The target is an HAD-IA family hydrolase from Corynebacterium.

Target sequence: MALLIFDIDGTLIDSQPGIEASIRRTLSAYSIPHPEPDWFRSVLGPKIEHTFASLGLGADAVAHYREHYVKNGISQARLYPGIAELLAELVDAGHTLATASNKQLTTAHLALDHFDIKHHFSHIGGTTPTLNSKAAIIGDVLSQLTRHDTTVMIGDRLHDVEGARSHSIPTIVVGWGYGNANEWSCGEAFAPTVADLRGLIP

Starting nanobody, numbered sequentially rather than by an antibody scheme: QVQLVESGGGLVQAGDSLRLSCAASGRINIVAEMGWFRQAPGKERERVASIYSIFGDTDYADSVKGRFTISRDNAKRTLYLQMNTLKPEDTAVYYCAAARGDRYIYWGQGTQVTVSS

Here is the predicted structure of the unmutated complex.
């Protein structure tokens, strides 16, 4: 049986409405003009610190964003259809599940609790002051769990593929998240739908 | 969407070895599993060997265990069947196939293997 490592945003949870709302709230608080709507697709997946740095904003803006996201943004997110059932089936098949997300670790716990899927995961990986790249977060997951014969990353963006490859881990890229057609071909396998993802996993 | 082309079949003597190849093209990244099937005259098509695309687990029919080996070369997009210690009862048309989910839906045209006694 395998270790399956999931990204959160764009893979388990459709976080875009909440992330956009929380970014917009923070930009308004700092009197920054709001970017065009298409810009928001480019900031789903990377760390929020990178997003605010690209706008000339630092740690205090990140803190403002996180406070709004915890209070309001999570409730504007949705679980992708079929995810809860998929996670239960994979645990029942004997797989070990973990997350590796650029989302702040405390926020990742809250989001997974909100959707009642946290209990499926043996380890929840997210961003901390010392784990600040996808590769580092995946490394932490591997250090916290017993060795598995097979490990596979499941994500929607190129950074999921790159982070996993730094550990010689193949990635299944999903088609329902925030990636584009170039990203759909960048991993070792591609799942257009949640049913297709289940079909790729024994 | 997925194209499969077999090669490497032919006429051999009992005890010989052959290696079959299957070139895969198209959208192979959606394929969960690949396999080799065979059909002898007057018989139903049967699974010979299979391999999961990303997880790598293999499975073999009892009649070929220890003699046949399935493998793949992801860089060349090629599936192989190494057939050792061939027997006359291995005579069949061999098909490369690929599954989406748990159903084999993509098939090659087949390559004949004939093992004379």
């Amino acid at each position: 049986m395998a270790l399956l490592i999931f990204d959160i945003d764009g893979t388990l949870i459709d976080s875009q409405p909440g992330i956009e709302a929380s970014i917009r709230r923070t930009l308004s608080a700092y009197s920054i003009p709001h970017p065009e709507p298409d810009w928001f697709r480019s900031v789903l997946g990377p760390k929020i610190e990178h997003t605010f740095a690209s706008l000339g904003l630092g740690a205090d803006a990140v803190a403002h964003y996180r406070e709004h996201y915890v209070k309001n943004g999570i409730s504007q997110a949705r679980l992708y259809p079929g995810i809860a059932e998929l996670l239960a089936e994979l645990v029942d098949a004997g797989h070990t599940l973990a997350t590796a997300s650029n989302k702040q670790l405390t926020t990742a716990h809250l989001a997974l609790d909100h959707f009642d899927i946290k209990h499926h995961f043996s380890h929840i990986g997210g961003t901390t002051p010392t784990l600040n790249s996808k590769a580092a977060i995946i490394g932490d997951v591997l250090s916290q769990l017993t060795r598995h014969d097979t490990t596979v990353m499941i994500g929607d963006r190129l950074h999921d593929v790159e982070g996993a490859r730094s550990h010689s881990i193949p990635t299944i890229v999903v088609g329902w998240g925030y990636g584009n057609a170039n990203e759909w071909s960048c991993g070792e396998a591609f799942a257009p739908t949640v049913a297709d993802l289940r079909g790729l996993i024994p | 969407q997925v194209q499969l082309v077999e090669s490497g079949g032919g006429l051999v003597q009992a005890g010989d070895s052959l290696r079959l190849s299957c070139a895969a093209s198209g959208r192979i990244n959606i394929v969960a599993e690949m396999g080799w099937f065979r059909q002898a005259p007057g018989k139903e098509r049967e699974r010979v060997a299979s391999i999961y695309s990303i997880f790598g687990d293999t499975d073999y029919a009892d009649s070929v265990k220890g003699r046949f080996t399935i493998s793949r070369d992801n860089a060349k997009r090629t599936l192989y069947l190494q057939m050792n210690t061939l027997k006359p009862e291995d005579t069949a048309v061999y098909y490369c196939a690929a599954a989406r989910g748990d159903r084999y839906i993509y098939w090659g045209q087949g390559t004949q293997v004939t093992v004379s006694s």

All structures and outcomes here are computed, so each verdict reflects a predicted interface and not a measured affinity.

## Mutant 1: V31→L

The mutation V31→L, in the binder's CDR1, is predicted to be strongly deleterious. V31 only grazes target L200, yet with leucine in its place the nanobody cannot be reliably placed on the target.

So small a contact does not explain so large a loss. The β-branched valine may help shape the loop in a way that the longer leucine cannot. The starting sequence remains the working design.

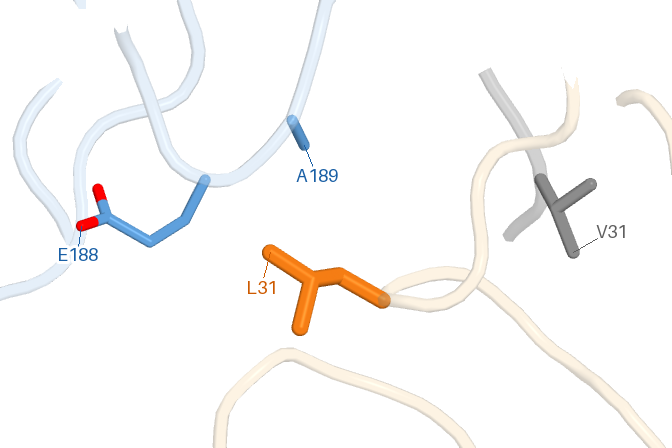
V31→L is overlaid on the working design's pose near target E188 and A189, with the old side chain in gray, the new one in orange and target residues in blue. The close-ups each come from a single predicted structure, whose polar contacts are dashed; the text follows the consensus of the predictions, so the two can differ.

## Mutant 2: G101→R

With G101→R in CDR3, predicted affinity falls. The glycine lies just within reach of target G199, and the arginine that replaces it finds no consistent partner on the target.

Arginine adds bulk and restricts a backbone that glycine leaves flexible, and in this model it seems to earn nothing in return. The working design keeps G101.

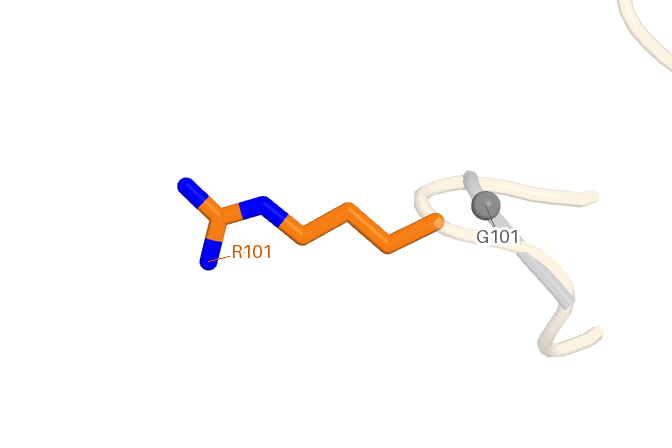
G101→R is shown with the old binder overlaid on the new pose and no target residue close enough to be drawn.

## Mutant 3: F55→R

The CDR2 mutant F55→R is predicted to bind more weakly. F55 nestles among target A2, L4, T150, V152, I201 and P202, a largely nonpolar patch where strand residues meet both ends of the target chain. Arginine keeps only the T150 contact and adds a hydrogen bond to the backbone of target D149. Elsewhere, binder N29 gains a hydrogen bond to the backbone of target W184.

These polar gains apparently cannot make up for the hydrophobic surface that the ring covers, and F55 stays.

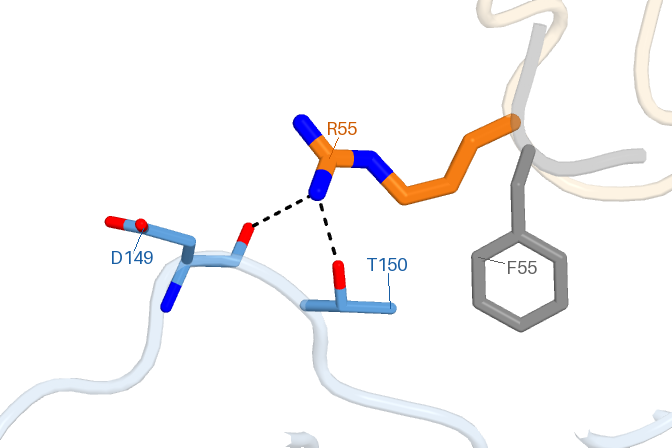
F55→R is shown beside target D149 and T150, with the old binder overlaid on the new pose.

## Mutant 4: R27→S

Predicted affinity falls sharply with R27→S in CDR1. The arginine makes only glancing contact with target F190, but the serine mutant has no dependable binding mode.

The contacts leave this result unexplained. R27 might support the conformation of CDR1, where binder N29 lies against target A189 and F190 and forms a backbone-to-backbone hydrogen bond with the latter. The mutation is dropped.

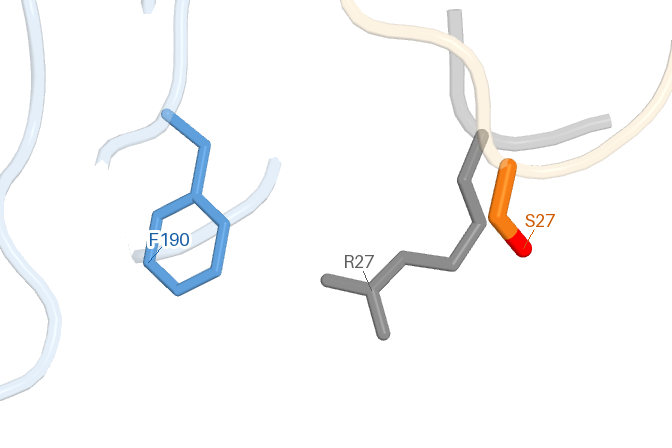
R27→S is overlaid on the working design's pose next to target F190.

## Mutant 5: G101→E

Placing an acid in CDR3 through G101→E is predicted to be strongly deleterious. Where the glycine version sits lightly against target G199, the glutamate version yields no trustworthy complex.

Charge repulsion is a plausible cause. The neighboring binder residue, R100, forms a salt bridge with target D196, and a new carboxylate could repel that aspartate or compete for the arginine. The working design is unchanged.

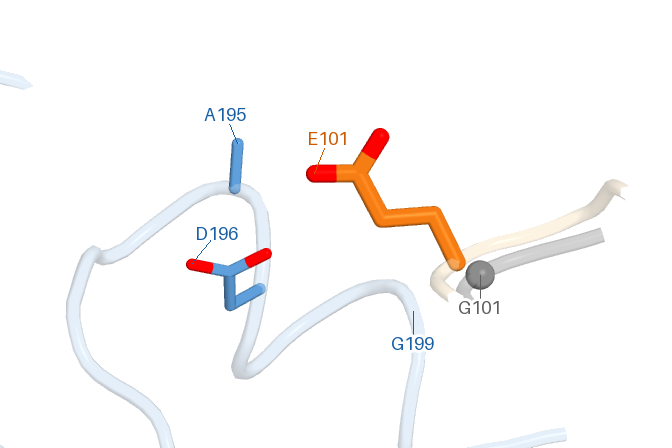
G101→E is overlaid on the working design's pose, with target A195, D196 and G199 drawn.

## Mutant 6: R100→Q

R100→Q, also in CDR3, lowers predicted affinity. The salt bridge to D196, on a target helix, gives way to a marginal contact between glutamine and the same residue. Binder F55 picks up a contact with target L200, which does not offset the loss.

Glutamine is polar but shorter and uncharged, so the result suggests that this position needs arginine's positive charge, and perhaps its reach. R100 is retained.

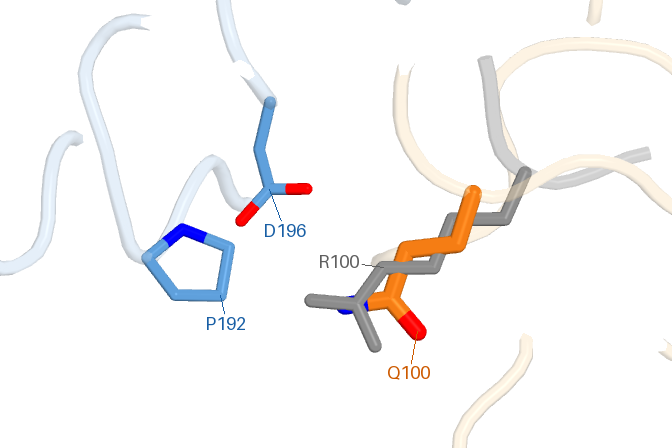
R100→Q is shown with target P192 and D196.

## Mutant 7: F55→V

The mutation F55→V in CDR2 is predicted to be deleterious. Valine still meets target T150 and P202 but loses the ring's contacts with A2, L4, V152 and I201. Next to it, binder I54 gains contacts with target V152 and E188.

Nonpolar character alone seems insufficient here, since valine is probably too short to fill the patch, even with help from its neighbor. The working design keeps phenylalanine.

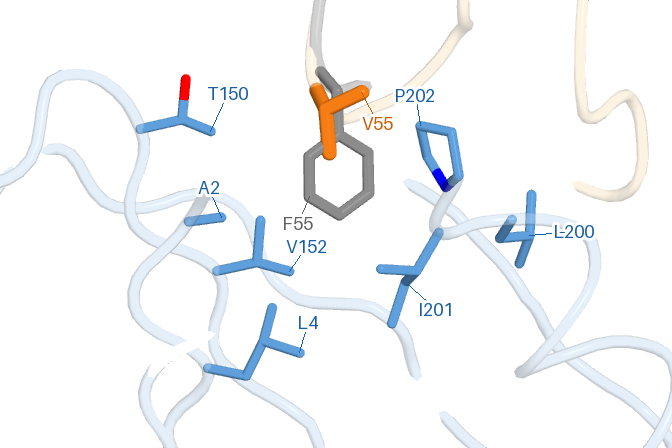
F55→V is shown among target A2, L4, T150, V152 and L200 to P202.

## Mutant 8: I54→Q

With I54→Q in CDR2, the nanobody is predicted to bind much more weakly. Isoleucine rests against target P170 and I172, whereas the glutamine mutant settles into no convincing position on the target.

Both of those target residues are nonpolar. An amide pressed against them would likely shed water without finding replacement hydrogen bonds, although there is no reliable mutant structure to confirm this. I54 stays.

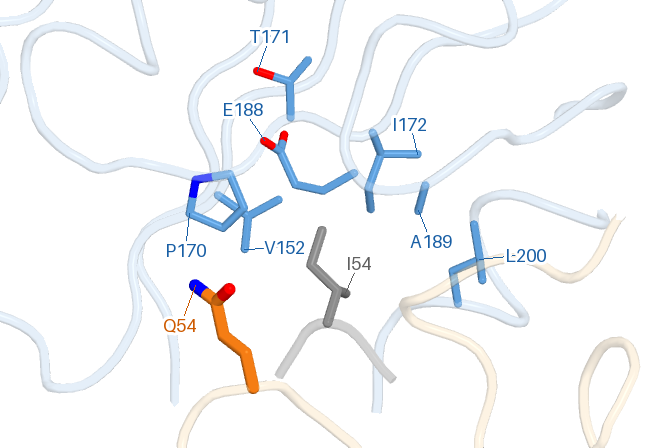
I54→Q is overlaid on the working design's pose, near target residues including V152, P170, I172, E188 and A189.

## Mutant 9: Y52→W

Predicted affinity rises with Y52→W in CDR2. Tyrosine contacts only target P202, while tryptophan extends across L200, I201 and P202 at the target's C-terminus. Binder I54 also shifts, gaining contacts with target V152, E188 and A189.

The larger indole probably covers this nonpolar stretch more fully, and the reseating of I54 may add to the benefit. Y52→W is carried forward into the working design.

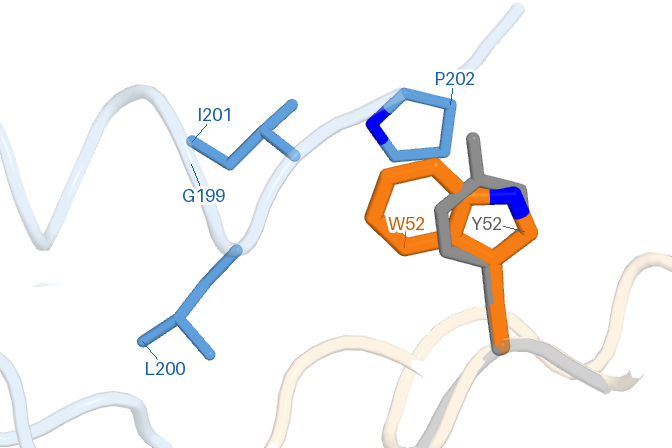
Y52→W is shown against target G199, L200, I201 and P202.

## Mutant 10: A32→V

On the W52 background, A32→V in CDR1 is predicted to be strongly deleterious. Alanine sits against target L200, but valine meets G199 instead. At the same time, binder I54 loses its contacts with target V152, E188 and A189.

That a CDR1 mutation disturbs CDR2 suggests a close fit at position 32, where the added bulk may lever the binder out of position. The working design keeps A32.

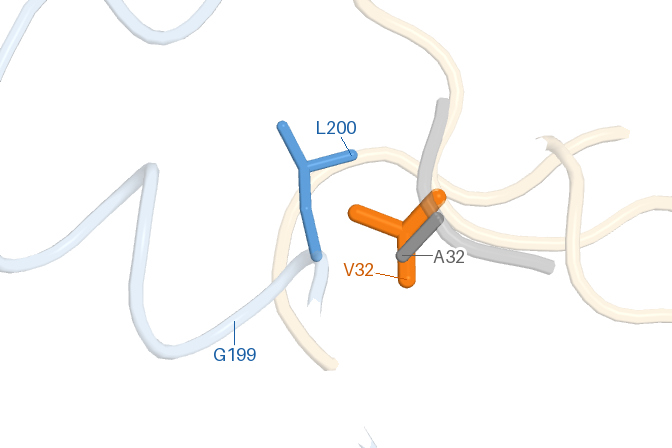
A32→V is shown with target G199 and L200.

## Mutant 11: F55→I

The CDR2 mutation F55→I is predicted to be neutral. Isoleucine preserves the contacts with target T150, I201 and P202, gives up those with A2, L4 and V152, and forms a hydrogen bond from its backbone to T150. Binder I54 gains target I172 and loses A189.

An aromatic ring therefore seems dispensable if a sufficiently large aliphatic side chain takes its place and the loop adjusts. With no predicted gain, the mutation is not adopted.

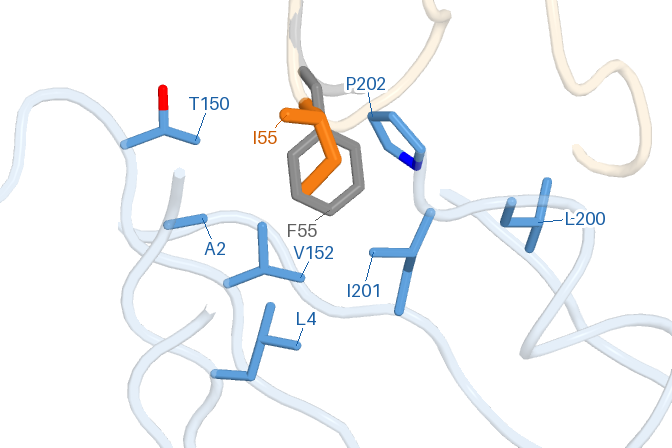
F55→I is shown among target A2, L4, T150, V152 and L200 to P202.

## Mutant 12: F55→E

Predicted affinity falls steeply with F55→E. Phenylalanine spans the patch around target L4, V152 and I201, but with glutamate there the modelled complex becomes unreliable.

Burying a carboxylate among nonpolar side chains is costly, and nearby target D149 may repel it as well. Together with the arginine result, this points to a site that disfavors charge of either sign. F55 remains.

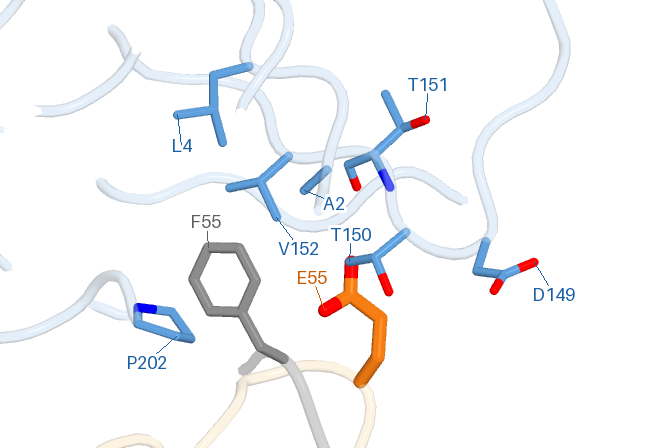
F55→E is overlaid on the working design's pose, with target A2, L4, D149 to V152 and P202 drawn.

## Mutant 13: G101→R

G101→R in CDR3, now made on the design carrying W52, is predicted to be beneficial. In place of glycine's faint contact with target G199, arginine forms a hydrogen bond to target T193 and a salt bridge with D196. Binder R100 keeps its own salt bridge, so both arginines engage the same aspartate.

The same mutation is predicted to be deleterious in mutant 2, and the backgrounds differ only at position 52. W52 may seat the binder so that R101 can reach these partners, which makes a rejected mutation worth revisiting once the interface changes. G101→R joins Y52→W in the working design.

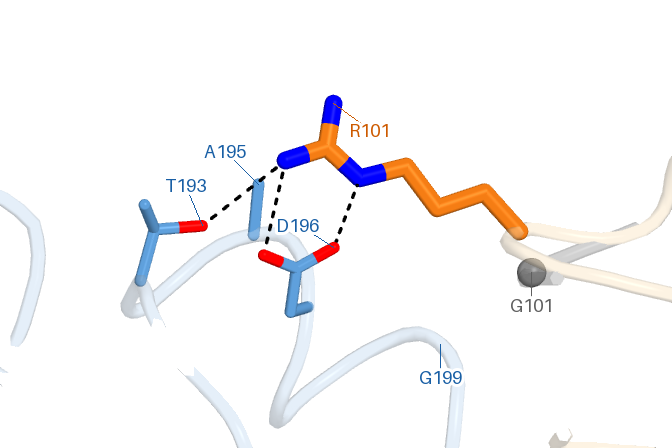
G101→R is shown with target T193, A195, D196 and G199.

## Mutant 14: V31→T

The CDR1 mutant V31→T is predicted to bind more weakly. Threonine brushes target L200 just as valine does, so the contacts offer no explanation.

Threonine keeps valine's shape but is more polar, while the leucine tried earlier is nonpolar but differently shaped. Both properties may matter, perhaps for packing within the binder itself. V31 is kept.

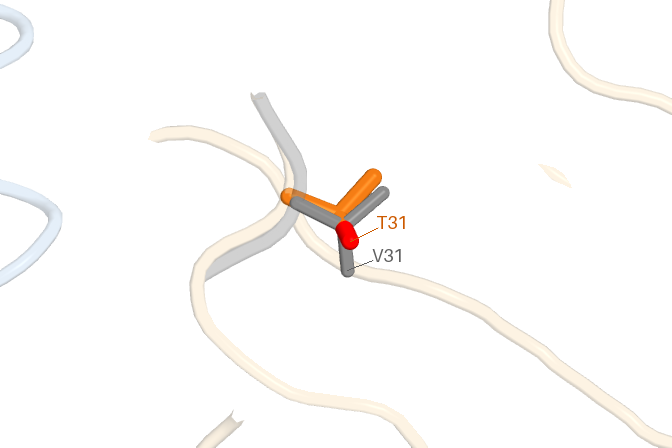
V31→T is shown with no target residue near enough to be drawn.

## Mutant 15: I54→V

Predicted affinity is essentially unchanged by I54→V in CDR2. Isoleucine lies against target V152, E188 and A189, and valine keeps V152 while exchanging the others for P170.

Set beside the glutamine result, this suggests that position 54 depends more on nonpolar character than on exact size or a fixed set of partners. The working design retains isoleucine.

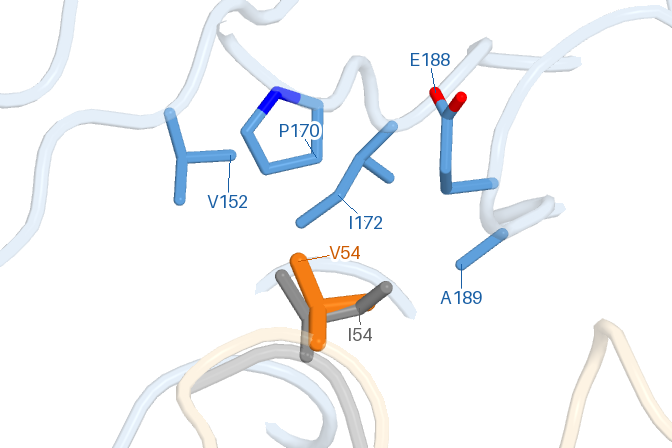
I54→V is shown with target V152, P170, I172, E188 and A189.

## Mutant 16: F55→V

Repeated with W52 and R101 in place, F55→V is again predicted to be deleterious. Valine reaches only target T150 and P202, although its backbone now hydrogen-bonds to T150. Binder I54 gains a contact with target I172, while binder R101 loses its hydrogen bond to target T193.

Isoleucine at position 55 makes a similar backbone bond but also reaches target I201, so valine's shorter reach is a likely weakness. The comparison is imperfect because the isoleucine mutant lacks R101. F55 stays.

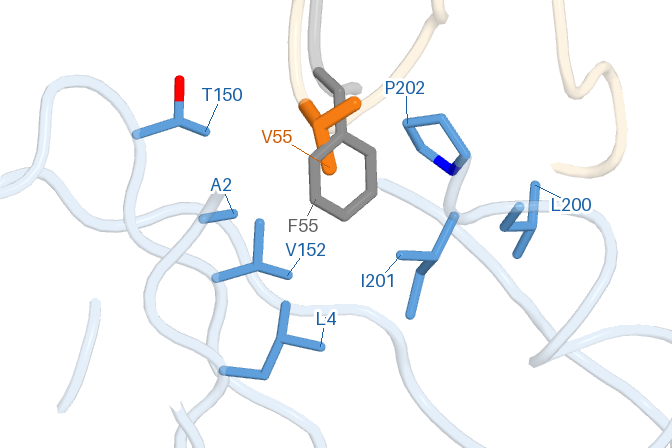
F55→V is shown with target A2, L4, T150, V152, L200, I201 and P202.

## The resulting design

The best design overall is Y52→W + G101→R. Its interface is modelled with confidence, and it is predicted to bind much more tightly than the starting nanobody.

Final sequence: QVQLVESGGGLVQAGDSLRLSCAASGRINIVAEMGWFRQAPGKERERVASIWSIFGDTDYADSVKGRFTISRDNAKRTLYLQMNTLKPEDTAVYYCAAARRDRYIYWGQGTQVTVSS

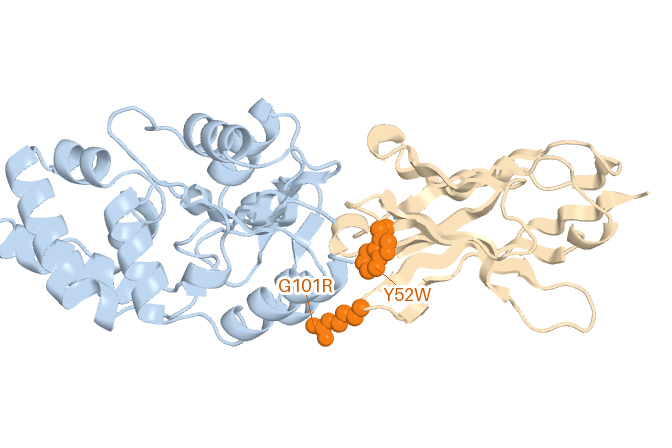
The whole final complex is shown with the target in pale blue, the binder in pale orange and the side chains introduced by Y52→W + G101→R as orange spheres.

## What the target wants from a binder

The predictions favor a hydrophobic CDR2 covering the target's C-terminus and the adjoining strands. Binder position 52 does better with tryptophan than with tyrosine, spanning target L200 to P202. Position 55 calls for a large nonpolar side chain, with phenylalanine and isoleucine about equal and valine, arginine and especially glutamate disfavored. Position 54 accepts isoleucine or valine, while the polar glutamine fares poorly.

In CDR3, the predictions favor positive charge facing target D196. Binder R100 supplies a salt bridge, and R101 adds another along with a hydrogen bond to target T193, though its benefit appears only alongside W52. Neutralizing position 100 and placing an acid at 101 are both disfavored in the starting background.

In CDR1, binder N29 and I30 lie along the target strand at A189 and F190, where N29 makes a backbone hydrogen bond; neither position is tested by mutation. A32 appears to need a small side chain against target L200. R27 and V31 look expendable from their slight contacts, yet every replacement tried lowers predicted affinity, so the predictions favor leaving this loop as it is.